Reshaping a minibinder for a CheY-like receiver domain

The starting design is a 94-residue helical minibinder that lays its first two helices against the target, the CheY-like receiver domain of a Cytophagales response regulator that also has an HTH DNA-binding domain. All structures and changes in binding here are computed, not measured.

Target: MNFILIDDEPITLFITKQLFKNVGLSDEVIAFDDPEEALEFLQRHIVSGQVPQVILLDLNMPKISGWDVLMALGPYNEQLKANCLIYLLTSSLDPADIARAKEHPQVKELIHKPLDKHKIKKIQESMGRSR

Starting design: DSEEAEELIEFAKELLQLLKERMEEFRRFAREGDPKEAKRLLRKLEEALEEFIEFIKEEIEDEDDDEDRELDKIIEEVQELYEKFLEEFKRASQ

Modelled complex:
């Protein structure tokens, strides 16, 4: 079971890693504070058949947004859609972001930040269903 | 119990220190940087503040009164730092 977390805010990564530890998933998460580094990791592993089970992707990142990351993953949608749940994270449920997320079938859900133990467990339940 | 409560307090103190460092970085951007980037960083700080408060409140359940008081003081300090930070930002953007 493998979670990929992408968020450039060090405070958010620090908190979210602790949330994963608190639910017994600390060994299941790989976190990136640099979206370019995250994309390089994902592209290399997807090509080799190593598809993560969940991607948690923050939208609000300065130079490369979560939307840019999502679009860069587009060429890999066939490898991702059956085995990978992509969740977009936002601090504001802006109607434009909601509508845009619906245009991307690879996106499982747009989640309102902050993450909490309840939200992580619901995601974990969704992973079990895809098996 | 008391060991888990101490770990939570230490975690909260580390978060407070990270927040202070992020606010100082923002002050530098506000003086020297791009206004659009400063506005984006402000929104990320607001997100981080909400995450910090939510995390600490979720971890506070049936704790000792002393431990709850220390965590409450940390939450109050975070809120005061943020309010002061917003006042500085408003004055700098006039």
């Amino acid at each position: 079971m493998n979670f990929i977390l992408i968020d450039d805010e060090p405070i958010t990564l620090f908190i979210t890693k602790q949330l994963f530890k608190n639910v017994g998933l600390s060994d299941e998460v790989i976190a990136f504070d640099d979206p370019e580094e995250a994309l390089e990791f994902l592209q290399r592993h997807i090509v080799s058949g190593q598809v993560p089970q969940v991607i948690l992707l923050d939208l609000n990142m300065p130079k490369i947004s979560g939307w840019d990351v999502l679009m860069a993953l587009g060429p890999y949608n066939e490898q991702l859609k059956a085995n990978c749940l992509i969740y977009l994270l936002t601090s504001s449920l802006d109607p434009a972001d909601i509508a845009r997320a619906k245009e991307h079938p690879q996106v499982k859900e747009l989640i309102h930040k902050p993450l909490d133990k309840h939200k992580i467990k619901k995601i974990q339940e969704s992973m079990g269903r895809s098996r | 119990d008391s060991e888990e409560a101490e770990e939570l307090i230490e975690f909260a103190k580390e978060l407070l220190q990270l927040l202070k460092e992020r606010m100082e970085e923002f002050r530098r951007f506000a003086r020297e940087g791009d206004p659009k980037e400063a506005k984006r960083l402000l929104r990320k700080l607001e997100e981080a503040l909400e995450e910090f408060i939510e995390f600490i409140k979720e971890e506070i359940e049936d704790e000792d009164d002393d431990e709850d008081r220390e965590l409450d003081k940390i939450i109050e300090e975070v809120q005061e730092l943020y309010e002061k930070f917003l006042e500085e930002f408003k004055r700098a953007s006039q």

Helix 1 covers a hydrophobic patch around the target's I11, F14 and I15. Helix 2 reaches the target's acidic D7, D8 and D58 and its basic K113 and K117. Mutations are always in the binder, and each variant is built on, and compared with, the best design so far.

1. Problem: Is the target predicted to be bound less tightly after E14L, L18W, R22Q and E47V? Binder E14 and L18 touch target F14, R22 pairs with target E9, and E47 contacts target S91 and K113. Solution: Yes, far less tightly. No reliable pose emerges. Lost salt bridges or a bulky tryptophan could be responsible.

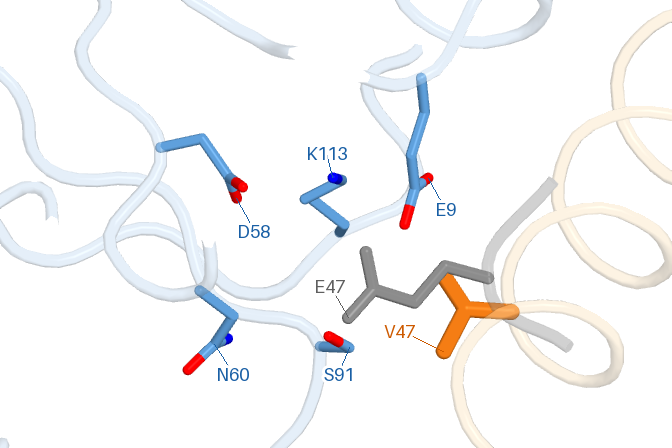
E47V near target D58, S91 and K113, with the old side chain gray, the new one orange and target residues blue. These views use one predicted model apiece and draw its polar contacts as dashes; the text follows the consensus of the predictions, so the two can differ.

2. Problem: Where does a variant with F11N, E14D, L15R and E47S land in predicted binding? The first three positions rest on target F14, while E47 hydrogen-bonds to target S91. Solution: Far below the best design so far, with its placement uncertain. Polar side chains probably suit the hydrophobic patch poorly.

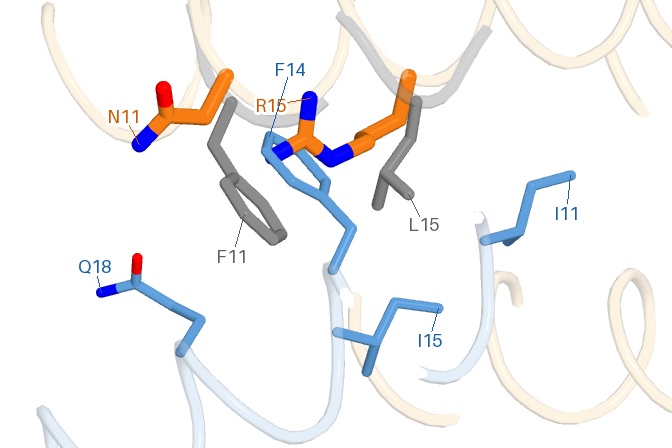
L15R and F11N, laid onto the earlier pose, with target I11, F14, I15 and Q18.

3. Problem: True or false: R22P, E47D, E51A and E59S would boost predicted affinity. The original residues form salt bridges to target E9 (R22), K113 (E47, E51) and K117 (E59). Solution: False; it goes down. D47 still pairs with target K113, but P22 and A51 touch only target I11 and I15, respectively, and S59 has no lasting partner. The lost charge pairs are a likely cost.

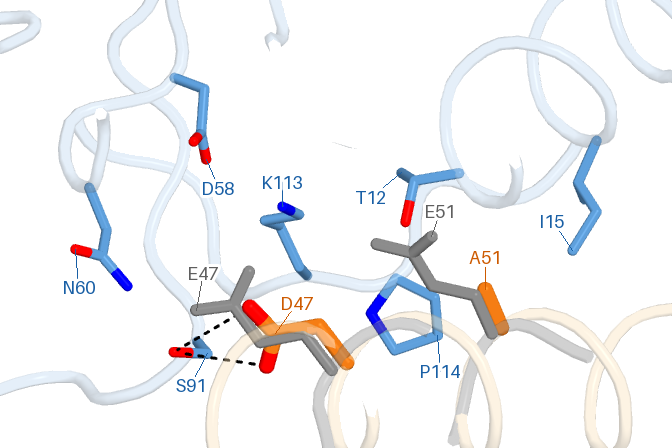
E47D and E51A with target T12, I15, S91 and K113.

4. Problem: Does the model bind the target less tightly after E47Q, A48Y, E51R and F52M? Binder E47 and E51 pair with target K113, A48 sits against target E9 and I11, and F52 grazes target I15. Solution: Yes, far less tightly, with no dependable pose. Tyrosine may crowd the interface, and arginine may repel target K113.

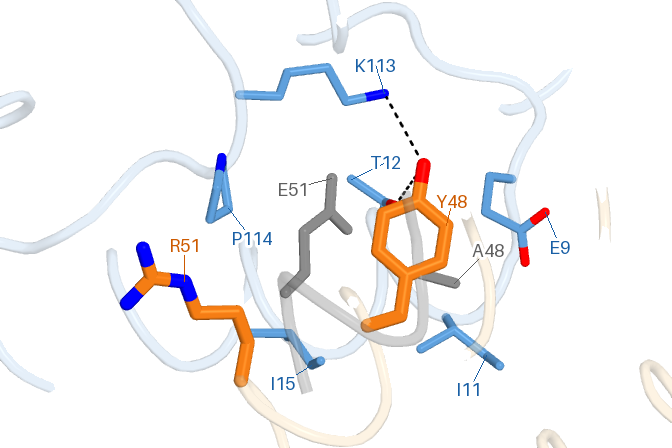
A48Y and E51R with target E9, I11, T12 and K113.

5. Problem: Where does R22H land in the predictions? The arginine lies along target E9, P10 and I11, forming a salt bridge with E9. Solution: Below the best design so far. Histidine keeps the packing but offers target E9 only a hydrogen bond, suggesting that the positive charge matters.

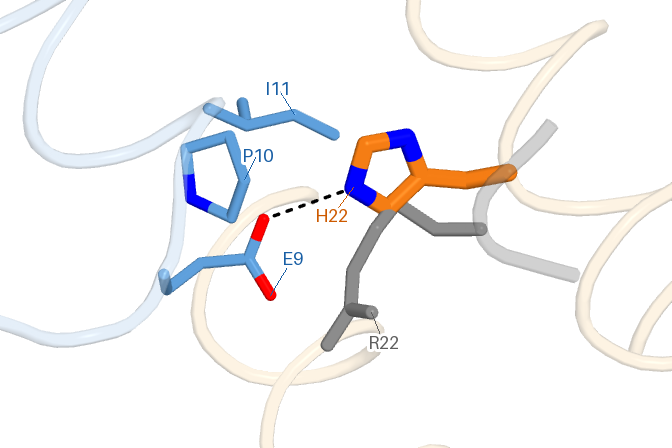
R22H with target E9, P10 and I11.

6. Problem: True or false: F11D, L19I, R22F and E58D would raise computed affinity. Binder F11 covers target F14, I15 and Q18, L19 touches target I11, R22 pairs with target E9, and E58 brushes target D116. Solution: False; it falls sharply, and the binder cannot be placed reliably. A charge on the hydrophobic patch and the missing arginine are both suspects.

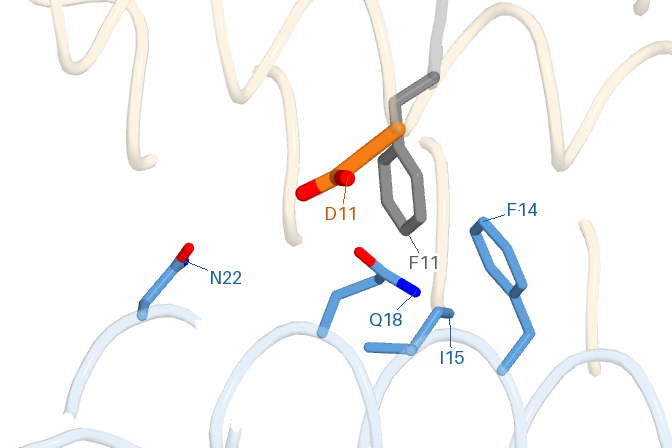
F11D with target F14, I15 and Q18.

7. Problem: Should we expect looser binding after E14Q, L19P, E51K and F52H? Binder E14 touches target F14, L19 meets target I11, E51 holds target T12 and K113, and F52 skims target I15. Solution: Yes, much looser, with no trustworthy pose. Proline may disrupt helix 1, while lysine would face a like charge in target K113.

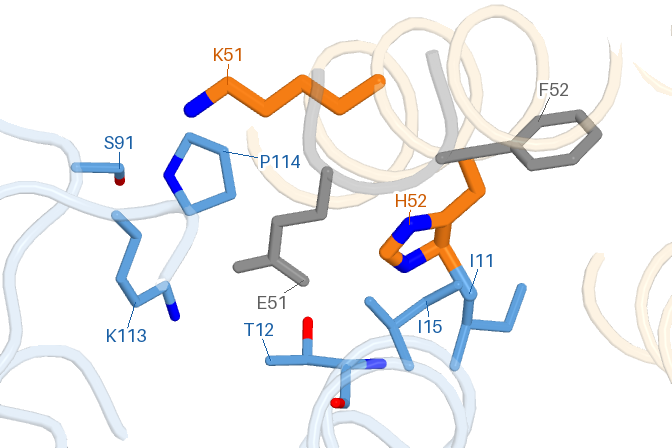
E51K and F52H with target T12, I15 and K113.

8. Problem: Where does the L15K and K44L variant land in modelled binding? Binder L15 lies on target F14 and I15, and K44 forms salt bridges with target D7, D8 and D58. Solution: Far below the best design so far, and the pose is unresolved. Either change could hurt: one puts charge on a greasy surface, the other removes it from an acidic pocket.

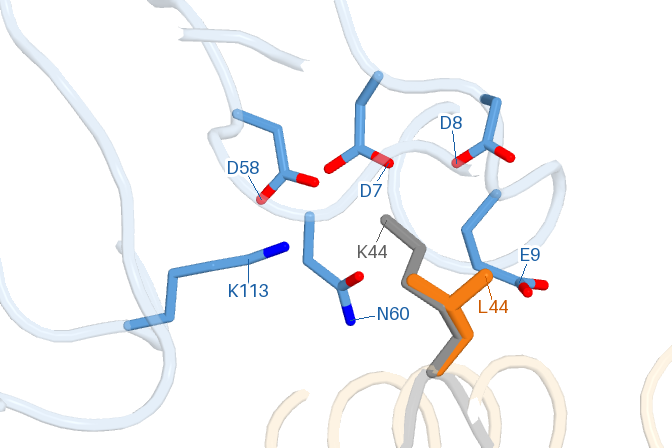
K44L, laid onto the earlier pose, with target D7, D8 and D58.

9. Problem: True or false: F29L would improve predicted affinity. This helix 1 phenylalanine has no persistent contact with the target. Solution: True, it goes up, and F29L is carried forward. Leucine makes no steady contact either, so the interface does not explain the gain.

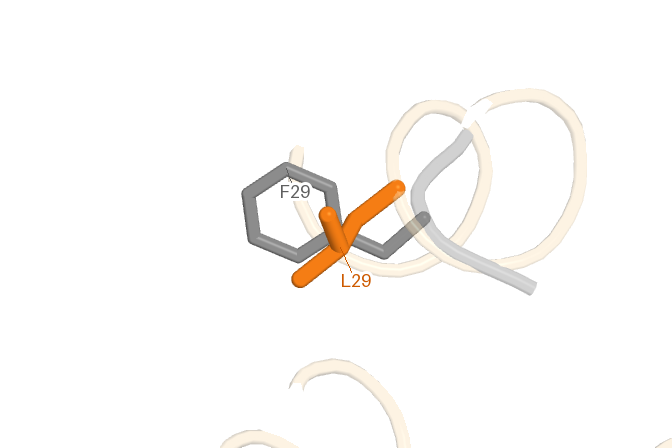
F29L, with no target residue close enough to draw.

10. Problem: Is the target predicted to be held less tightly after L19F and E47T? Binder L19 touches target I11, while E47 contacts target S91 and K113 but sits near the like-charged target D58. Solution: No, far more tightly, and both mutations stay. F19 rests on target I11, T47 on target S91 and K113, and binder E58 now reaches target K117. A larger hydrophobic surface or relief of repulsion may help, though neither is tested alone, and other neutral residues at 47 appeared in variants that fared badly.

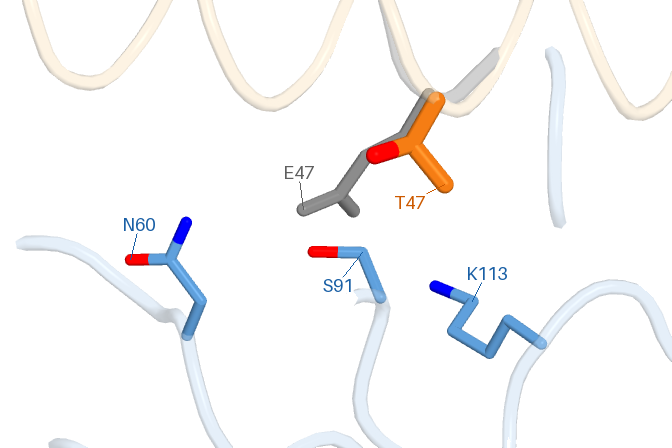
E47T with target N60, S91 and K113.

11. Problem: Where do the predictions put F52Y with E59R? Binder F52 grazes target I15, and E59 hydrogen-bonds to target N22 and pairs with target K117. Solution: Below the best design so far. Y52 remains marginal, while R59 merely brushes target N22. Losing the polar contacts at 59 is the likelier cause.

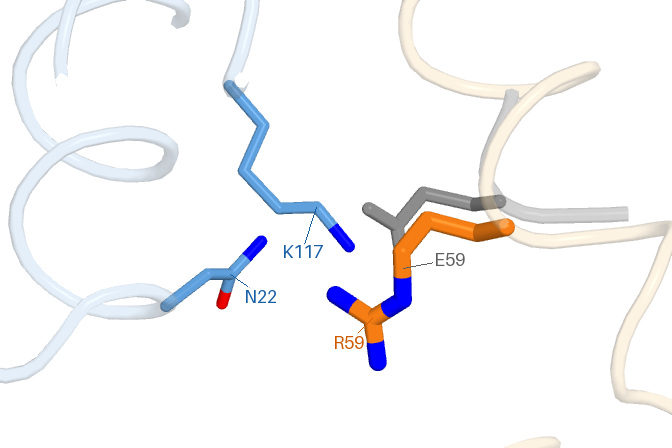
E59R with target N22 and K117.

12. Problem: True or false: R22F would strengthen modelled binding. The arginine pairs with target E9 and leans on target P10 and I11. Solution: False; it weakens greatly, leaving no reliable pose. As with histidine, the salt bridge cannot form, and this bulky, nonpolar ring probably suits the neighboring acid even less.

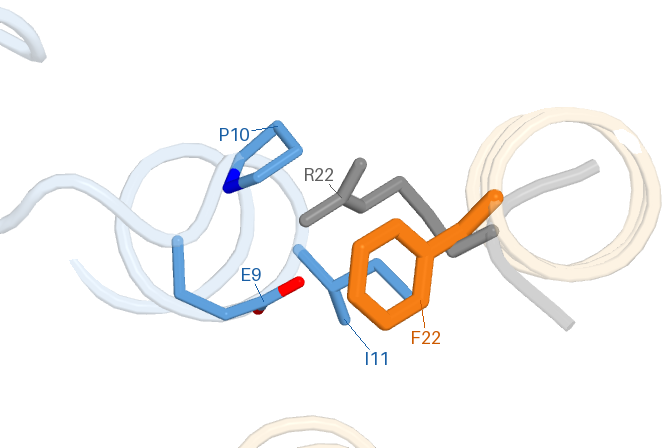
R22F with target E9, P10 and I11.

13. Problem: Does E21Q loosen predicted binding? This helix 1 glutamate has no regular partner on the target. Solution: No, binding is about equally tight, and E21 stays. Glutamine finds no partner either, so charge here seems to matter little.

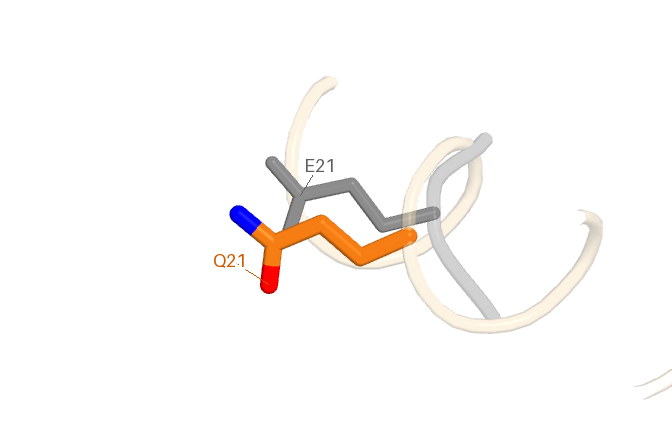
E21Q, with no target residue near enough to show.

14. Problem: Where does a variant with L15V, R43E, L45V and E58Q land in computed binding? Binder L15 touches target F14 and I15, R43 has no steady contact, L45 skims target E9 and I11, and E58 meets target K117. Solution: Above the best design so far, which it replaces. V15 keeps target F14, E43 and V45 graze target N60 and E9, respectively, and Q58 hydrogen-bonds to target D116. A neutral amide plausibly suits that acid, but the credit belongs to the group.

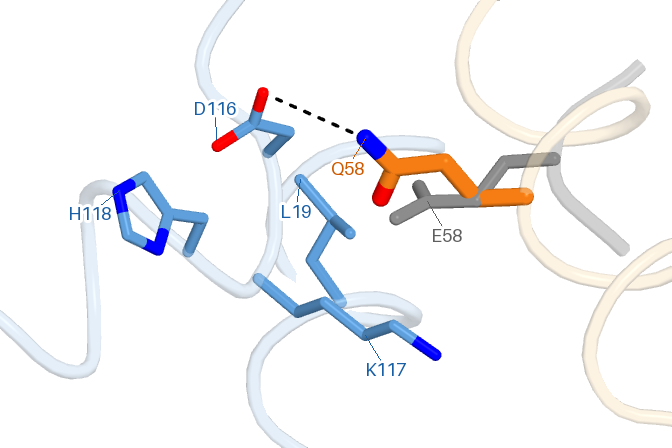
E58Q with target D116 and K117.

15. Problem: True or false: E37D and E54Y would boost predicted affinity. Binder E37 brushes target P62, and E54 rests on target P114 near the like-charged D116. Solution: False; it stays about level, and neither is kept. D37 loses contact, and Y54 hydrogen-bonds to target D116 while binder Q58 lets go of it. One bond seems simply to replace another.

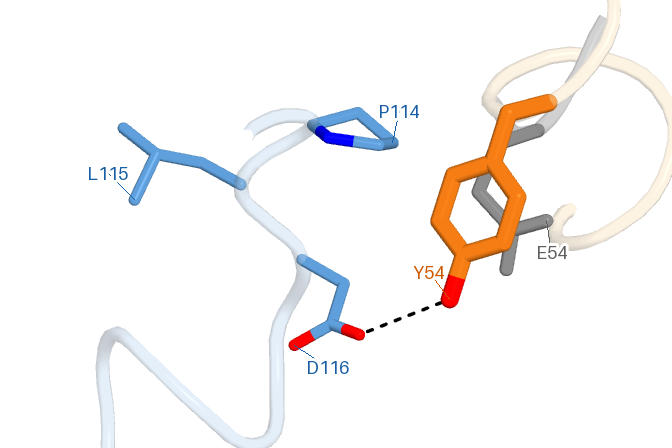
E54Y with target P114 and D116.

16. Problem: Is the target expected to be bound less tightly after A48E? The alanine sits against target I11. Solution: Yes, far less tightly. Glutamate hydrogen-bonds to the backbone of target I11 but lies near target E9, and binder K44 loses its salt bridges to target D7 and D58. Repulsion and extra bulk probably unsettle that pocket.

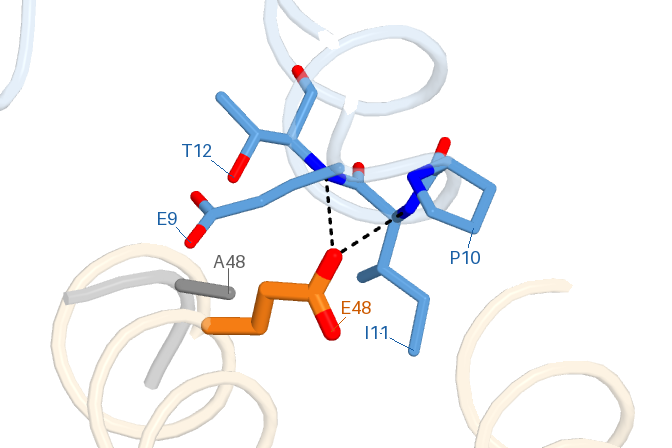
A48E with target E9, I11 and T12.

17. Problem: Where do F11L, L18M, F19E and E37M leave predicted binding? Binder F11, L18 and F19 together cover target I11, F14, I15 and Q18, while E37 grazes target P62. Solution: Below the best design so far. The pose shifts: L11 keeps only target F14, M18 moves to target P10, M37 brushes target M61, and E19 approaches the like-charged target E9. Thinner hydrophobic cover and repulsion may both contribute.

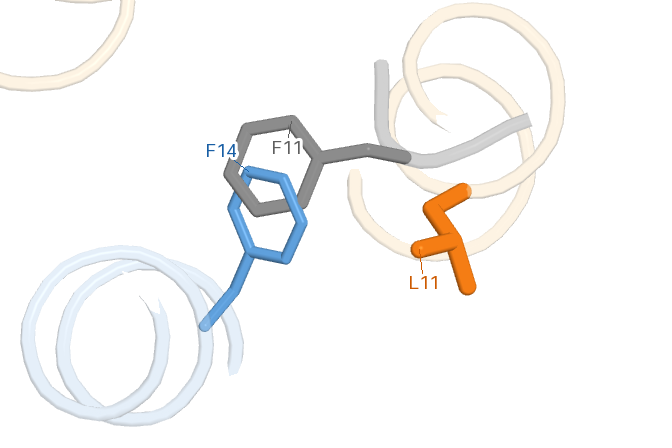
F11L with target F14, the old binder laid onto the new pose.

18. Problem: True or false: F55Y would raise modelled affinity. The ring lies on target I15, Q18 and L19. Solution: False; it stays about level, so F55 remains. Tyrosine preserves the packing and adds a hydrogen bond to target N22, which may do little more than replace bonds to water.

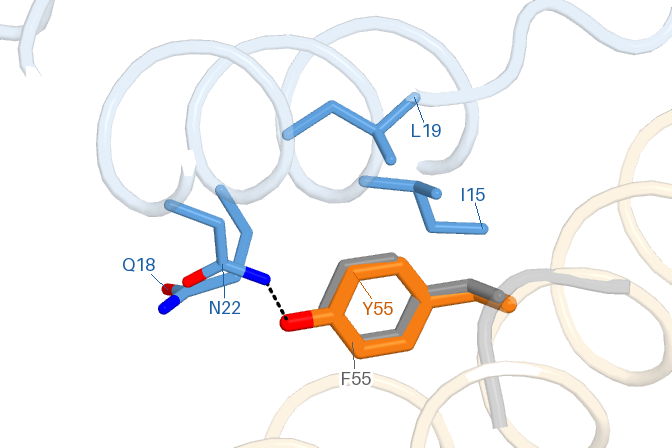
F55Y with target I15, Q18, L19 and N22.

The best design overall is variant 14, carrying L15V, L19F, F29L, R43E, L45V, E47T and E58Q. It is predicted to bind far better than the start, with a confidently modelled interface.

Final design: DSEEAEELIEFAKEVLQLFKERMEEFRRLAREGDPKEAKRLLEKVETALEEFIEFIKQEIEDEDDDEDRELDKIIEEVQELYEKFLEEFKRASQ

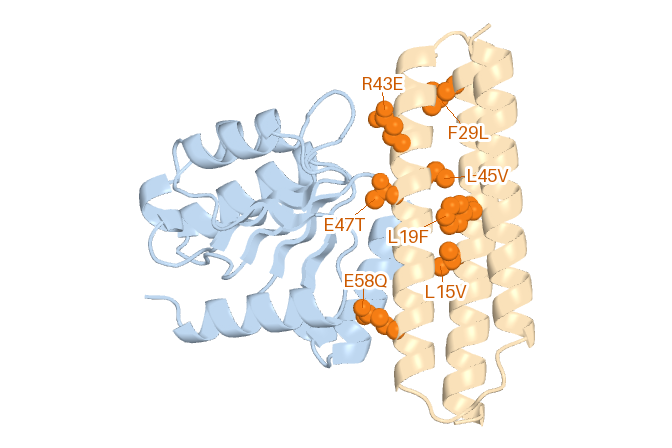
The final complex, with the target pale blue, the binder pale orange and side chains that differ from the start as orange spheres.

The predictions favor hydrophobic side chains at binder positions 11, 15, 18 and 19, plus an aromatic ring at 55, covering target I11, F14 and I15. Around these, they favor matched charges: binder R22 for target E9, K44 for target D7, D8 and D58, and E51 for target K113. Binder E59 hydrogen-bonds to target N22, and D62 pairs with target K117. Neutral, polar T47 and Q58 appear to suit their acidic neighbors, though both arrived with other mutations.

The clearest single-mutation lessons are to keep arginine at 22 and to avoid glutamate in place of the small alanine at 48. Combined variants also argue against charges on the hydrophobic patch, proline in helix 1, and removing the charge at 44 or reversing it at 51 or 59.